# Fitting a nanobody to a staphylococcal heavy-metal-associated domain

The starting design was a 113-residue nanobody (VHH), modelled with its three CDR loops and part of its framework against a heavy-metal-associated domain-containing protein from Staphylococcus.

Target sequence: MQIDRVFVEGLDEEQQRTDLTQRLNHMIGVKGVSIDGHLQCVTLKYETPMNLNTLEKEIYDAGFKVLRTVKGEITNE

Starting nanobody: DVQLVESGGGLVQPGGSLRLSCAASESGFISGIMAWYRQGPGEQRELVAVILDSDSTLYADSVKGRFTISRDNAKNMVYLLMSNLRPEDTAVYYCNRGSNAPWGQGTQVTVSS

Predicted complex (target, then binder):
């Protein structure tokens, strides 16, 4: 289980955040999504072989711009 | 209500090959991201192979180089070609598209001498 954070431009509106959360939660291997609107930060909990690059691409395909990522430690939570 | 039906499992010797099939009941259902999972005796269901909407593929380390996921959109089918099978590949195999899709009954693969 991996947890990573993705900083994203364009998450100013609550509806945009809700839509992105639902989109990512339905993806194969995704176990949790939370978005901090103040930080514009998406926290992704997911399992291998799903990977961060694929999840970043989904964020781009949803119409948002990824600014940077911070990889977290693997957890069982 | 989409139904996913897995088939093609069976008893096979170590080193053998099988091709699993996943049939979707509705046209277009399998054109997005699809995956194969497996559940061994007493284990949790684990993600084994993924095919992306771009047709790029991802594999768990335990099956990389031995398993190949593919799809045929015209037939509404997803496949898992398994080669060089090992006893630890013994499991019920399921296909799925994510958290909103119902699970099928799966297909049993048993690898034993």
């Amino acid at each position: 289980m991996q947890i990573d954070r993705v900083f994203v431009e364009g998450l100013d509106e609550e509806q945009q955040r809700t839509d992105l959360t639902q989109r990512l939660n339905h993806m194969i291997g995704v176990k949790g999504v939370s978005i901090d609107g103040h930080l514009q930060c998406v926290t992704l909990k997911y399992e291998t072989p799903m990977n961060l690059n694929t999840l970043e691409k989904e964020i781009y395909d949803a119409g948002f711009k990824v600014l940077r990522t911070v990889k977290g430690e693997i957890t069982n939570e | 209500d989409v139904q996913l039906v897995e088939s093609g499992g069976g008893l096979v010797q170590p080193g053998g090959s099988l091709r699993l099939s996943c049939a979707a009941s509705e046209s277009g259902f399998i054109s997005g991201i699809m995956a194969w999972y497996r559940q061994g005796p007493g284990e949790q269901r684990e993600l084994v192979a993924v095919i992306l909407d771009s047709d790029s593929t991802l594999y768990a380390d335990s099956v990389k180089g031995r398993f190949t996921i593919s799809r045929d959109n015209a037939k509404n089918m997803v496949y898992l070609l398994m080669s060089n099978l090992r006893p630890e590949d013994t499991a019920v195999y399921y296909c799925n598209r994510g958290s909103n899709a119902p699970w099928g009954q799966g297909t049993q693969v048993t690898v034993s001498s």

Numbering ran sequentially along each chain and followed no antibody scheme. All structures and binding effects were model predictions, and experiments might show something different.

Binder residues I33 and A35 of CDR1, L47 of the framework and V50 of CDR2 gathered around I28, in a target loop. Binder L47 also reached E47 and P49 in a second target loop, while binder L58 lay against target P49 and binder L52 against target T54. CDR3 met a target helix, with S99 hydrogen bonding to the backbone of target N25 and binder N100 resting on target H26.

## CDR1 and the loop around target I28

Step 1 changed I to Q at position 33 of the binder, where isoleucine had rested against target I28. Computed binding went up sharply, and this became the best design so far. Q33 kept that contact, added one with target M27, and hydrogen bonded to the backbone of target H26 and I28. Its amide probably satisfied backbone groups that a hydrocarbon side chain could only cover.

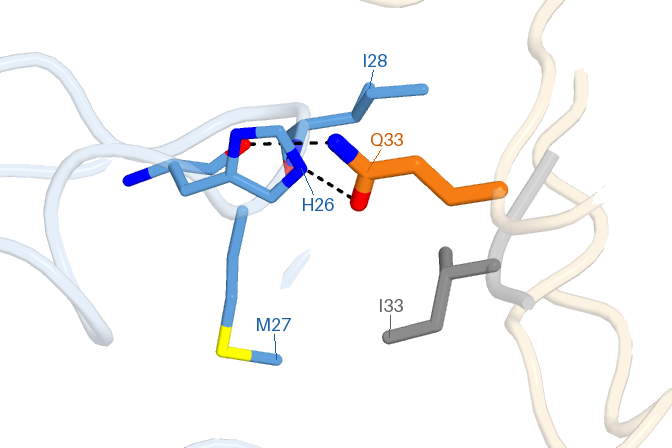
I to Q at position 33, with the old side chain in gray, the new one in orange, and target H26, M27 and I28 in blue. In every panel, a dashed line is a polar contact in that particular model; the description keeps to bonds found in a majority of the models.

Step 2 changed Q to L at position 33, replacing the side chain that bonded to the target backbone. Predicted affinity was far lower, so Q33 stayed. The variant could not be placed reliably on the target. Since leucine, like isoleucine, lacks an amide, the result supported the idea that hydrogen bonding mattered here.

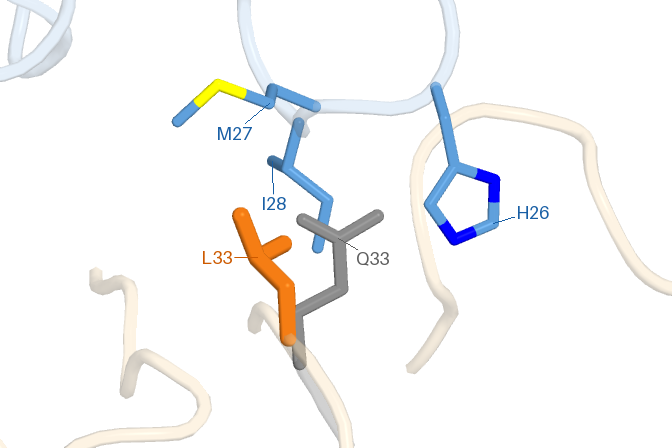
Q to L at position 33, overlaid on the earlier design's pose, with target H26, M27 and I28.

## CDR2 beside target P49

In step 3, the mutation was Y to P at position 59, where tyrosine only grazed target P49. The design ranked far lower and was set aside. P59 made the same faint contact, so the cause may have lain within the nanobody, where proline would restrict the backbone and remove an aromatic ring.

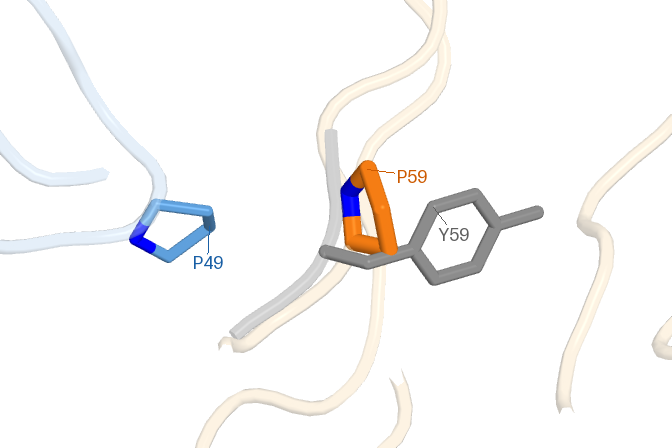
Y to P at position 59, beside target P49.

Step 4 replaced the same lightly touching residue, this time Y to F at position 59. Computed binding went down, though less steeply than with proline, and Y59 was retained. F59 still brushed target P49, leaving the loss unexplained by contacts. Perhaps both the ring and the hydroxyl of tyrosine helped support the binder's local structure.

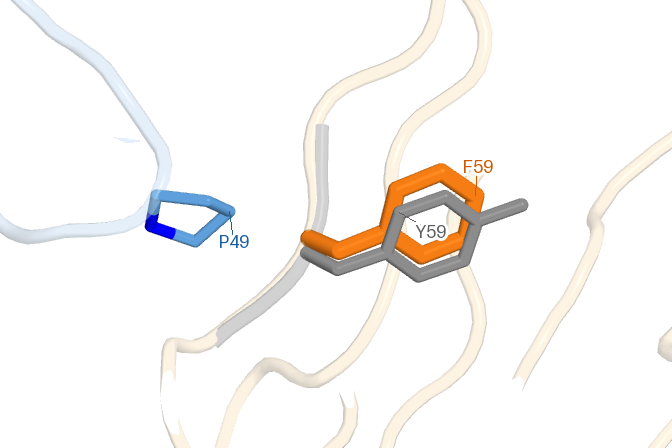
Y to F at position 59, beside target P49.

## CDR3 near the target helix, together with CDR2

Step 5 changed G to V at position 98, where glycine made marginal contact with target I28. This was predicted to weaken binding greatly and was not kept. V98 lightly touched target H26 instead. A branched side chain may have crowded the site or disfavored a backbone shape open to glycine.

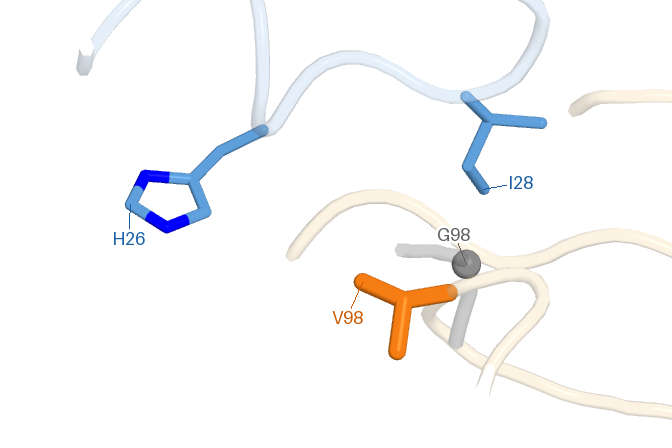
G to V at position 98, with target H26 and I28.

Step 6 altered the same glycine at the edge of target I28, with G to L at position 98. Predicted affinity was again far lower, and glycine stayed. No dependable binding arrangement emerged. Leucine branches farther from the backbone than valine, so the difficulty seemed to go beyond valine's particular shape.

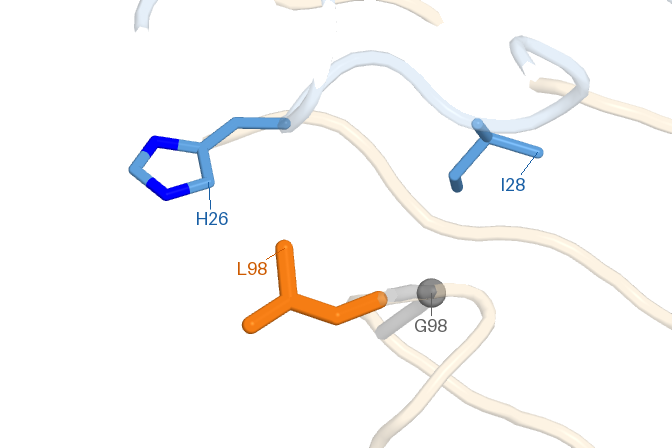
G to L at position 98, with target H26 and I28.

Step 7 combined L to M at position 58, Y to M at position 59 and G to D at position 98. In the best design so far, L58 lay against target P49 and M50, while Y59 and G98 skimmed target P49 and I28, respectively. The combination ranked far lower and was dropped. M58 kept leucine's contacts and added target T54, M59 still skimmed target P49, and D98 had no consistent partner. No single mutation could be blamed, although positions 59 and 98 had both already proved sensitive.

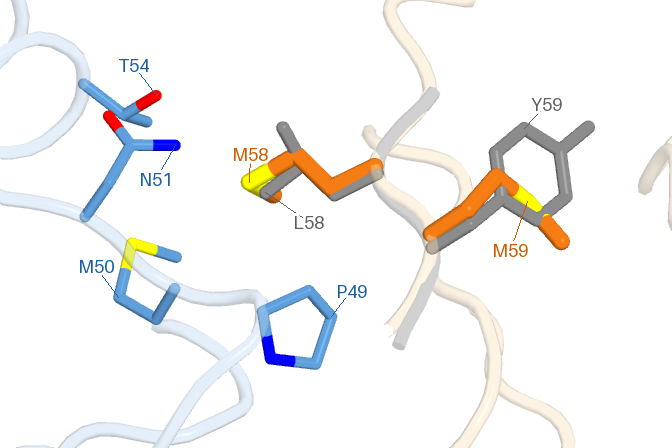
L to M at position 58 and Y to M at position 59, with target P49, M50, N51 and T54.

Step 8 introduced G to W at position 98, again replacing the glycine that skimmed target I28. Computed binding went down steeply, and the mutation was rejected. W98 did settle against target H26, but that contact apparently could not repay the cost of fitting a large ring where there had been no side chain.

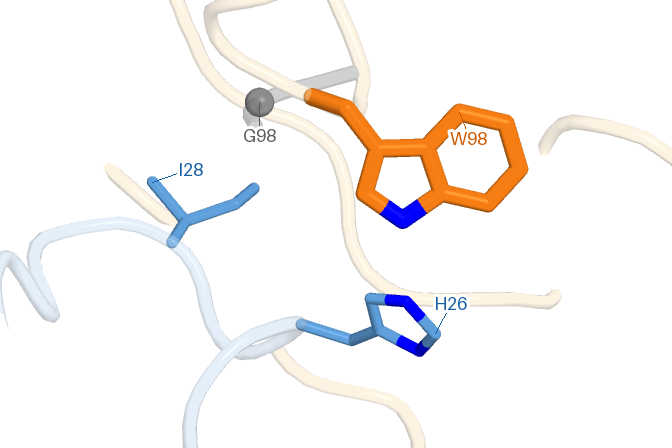
G to W at position 98, with target H26 and I28.

## In and around the patch facing target I28

Step 9 changed M to Q at position 34, a CDR1 residue in slight contact with target I28. Predicted affinity was essentially unchanged, and M34 remained in the best design so far. Q34 touched the target just as lightly. This side chain usually points into a nanobody's core, which may explain why glutamine did not act as it had one position earlier.

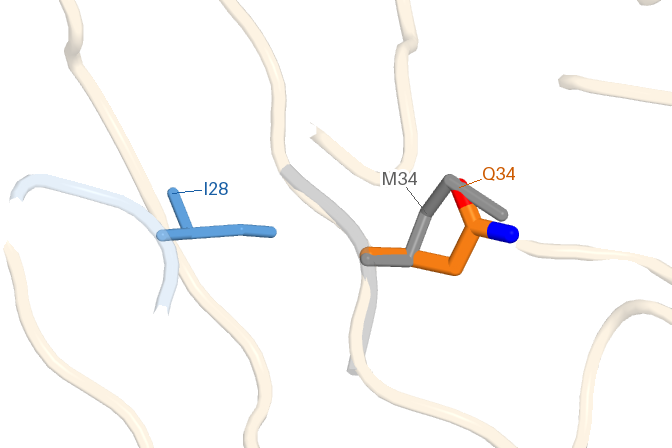
M to Q at position 34, near target I28.

Step 10 brought together L to N at position 52, Y to G at position 59 and G to M at position 98. The old contacts were all faint: L52 with target M50 and T54, Y59 with target P49, and G98 with target I28. The set was predicted to weaken binding severely and was discarded. The modelled complex was too uncertain to assign contacts. Losing Y59 and G98 was a plausible cause, and the effect of N52 could not be separated out.

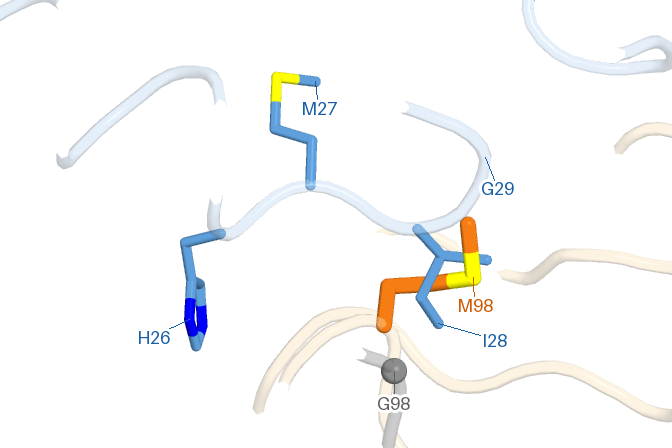
G to M at position 98, overlaid on the earlier design's pose, with target H26, M27, I28 and G29.

Step 11 changed V to Q at position 50, where the binder's valine sat against target I28. The variant ranked far lower, so valine stayed. Q50 maintained the contact and even hydrogen bonded to the backbone of target I28, but binder L47 lost its packing against that residue. The longer, polar side chain probably disturbed the hydrophobic cluster by more than the new bond was worth.

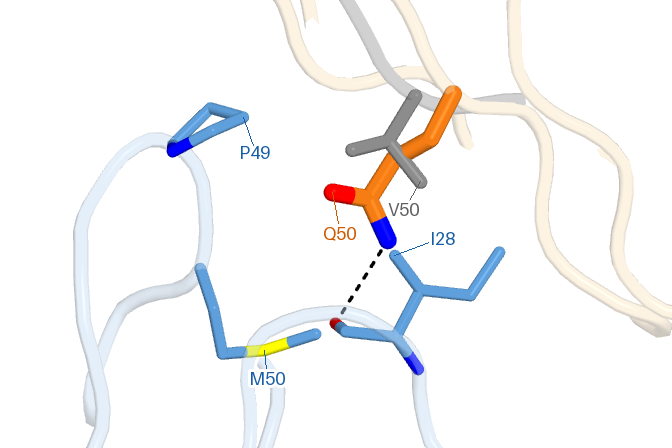
V to Q at position 50, with target I28, P49 and M50.

## The rim of the interface

Step 12 changed S to Y at position 99 in CDR3. In the best design so far, this serine only brushed target N25 and H26. Computed binding went up, and Y99 was carried forward alongside Q33. The tyrosine lay against target H26, where its broad aromatic ring likely offered the histidine a surface that serine could not.

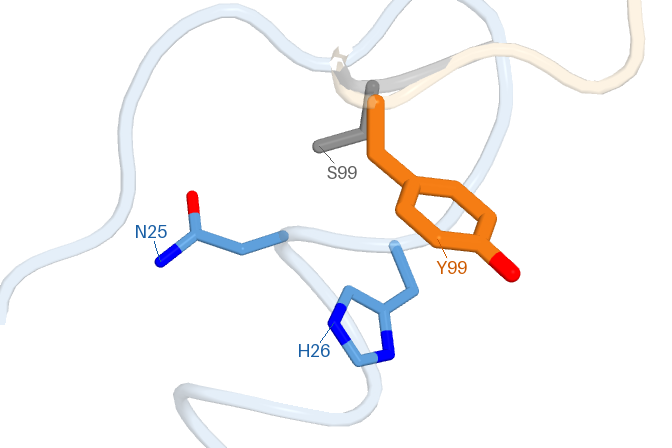
S to Y at position 99, with target N25 and H26.

Step 13 made the mutation I to V at position 30, a CDR1 site with no lasting target contact. The design ranked about the same, and I30 was retained. Valine did not engage the target either, so shortening the side chain presumably left the interface undisturbed.

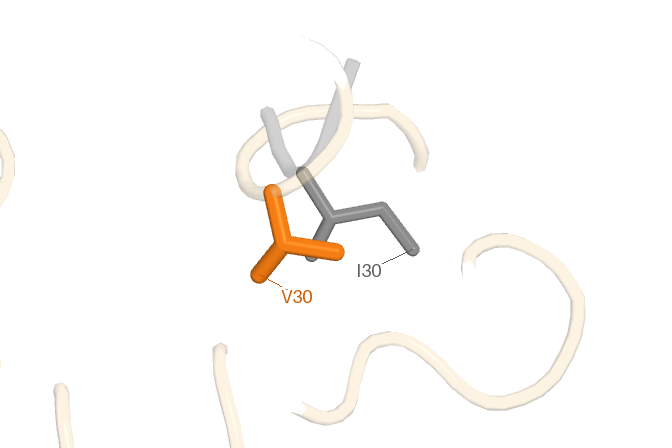
I to V at position 30, with no target residue near enough to be drawn.

Step 14 combined L to P at position 52, L to E at position 58 and G to N at position 98. L52 had grazed target M50 and T54, L58 had rested on target P49 and M50, and G98 had skimmed target I28. Predicted affinity was far lower, and none of the mutations was kept. The variant had no well-defined placement on the target. Possible causes included proline distorting CDR2, a charge facing nonpolar target residues, and the loss of G98.

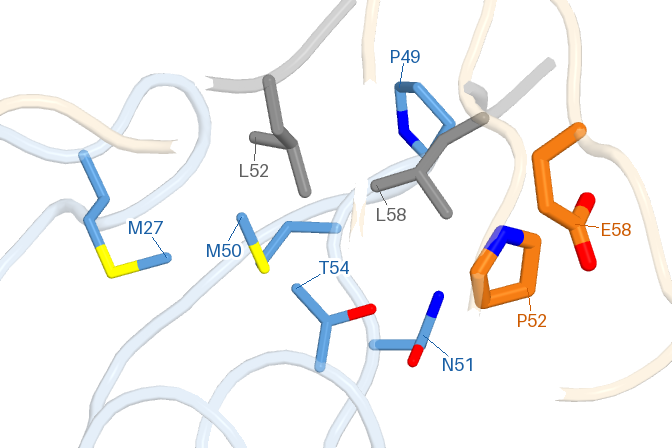
L to E at position 58 and L to P at position 52, with target M27, P49, M50, N51 and T54.

## The base of CDR1 opposite target I28

Step 15 joined I to V at position 30, A to G at position 35 and D to E at position 53. Of the old residues, only A35 had a steady contact, against target I28. Together they were predicted to strengthen binding, and all three entered the best design so far. V30 and E53 made no lasting contact and G35 only grazed target I28, but binder Y37, in the framework, now packed against it. Removing alanine's methyl group may have let the target isoleucine reach the tyrosine. V30 alone had made little difference, but G35 and E53 were never tried separately, so the credit remained uncertain.

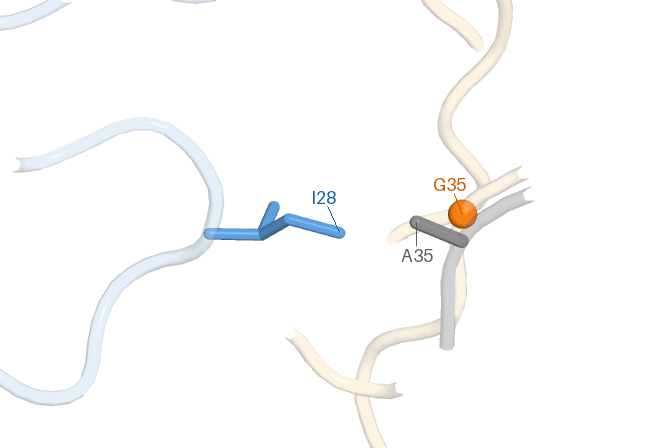
A to G at position 35, opposite target I28.

Step 16 changed G to F at position 35, where glycine lightly touched target I28. Computed binding went down sharply, and G35 stayed. No trustworthy arrangement of the complex was found. The phenyl ring probably occupied space that alanine and glycine had left for the target isoleucine.

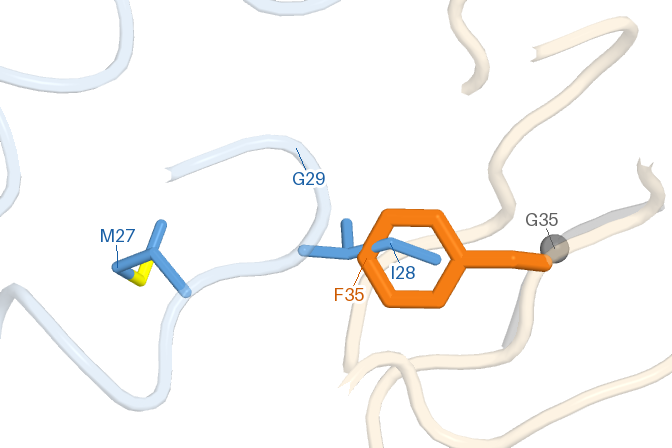
G to F at position 35, overlaid on the earlier design's pose, with target M27, I28 and G29.

## The interface as a whole

The best design overall came from step 15. It ranked far higher than the start and had a confidently predicted interface. It carried I to V at position 30, I to Q at position 33, A to G at position 35, D to E at position 53 and S to Y at position 99.

Final nanobody: DVQLVESGGGLVQPGGSLRLSCAASESGFVSGQMGWYRQGPGEQRELVAVILESDSTLYADSVKGRFTISRDNAKNMVYLLMSNLRPEDTAVYYCNRGYNAPWGQGTQVTVSS

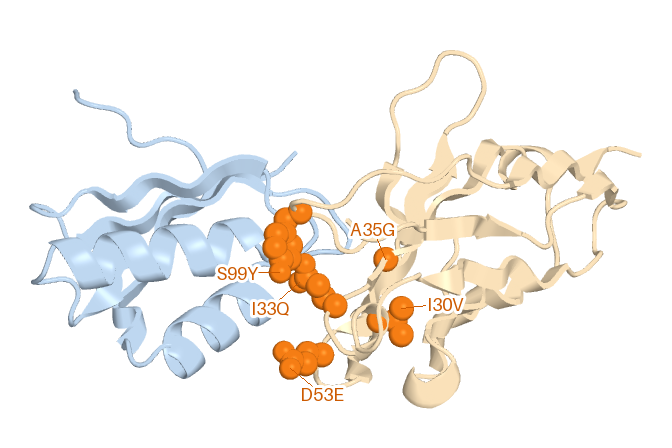
The whole final complex, with the target in pale blue, the binder in pale orange, and side chains that differ from the start as orange spheres.

The predictions favored a binder that surrounded target I28 with the largely nonpolar side chains of Y37, L47 and V50 and left room with a small residue at position 35. Beside that cluster, they favored glutamine at position 33 to hydrogen bond with the backbone of target H26 and I28. On the flanks, aromatic Y99 covered target H26, while binder L47 and L58 met target P49, with L58 also reaching target M50.

The predictions also favored keeping binder G98 and Y59, although both scarcely touched the target. They disfavored leucine or isoleucine at position 33, a bulky ring at position 35 and glutamine at position 50, where a new hydrogen bond came with a loss of neighboring hydrophobic packing.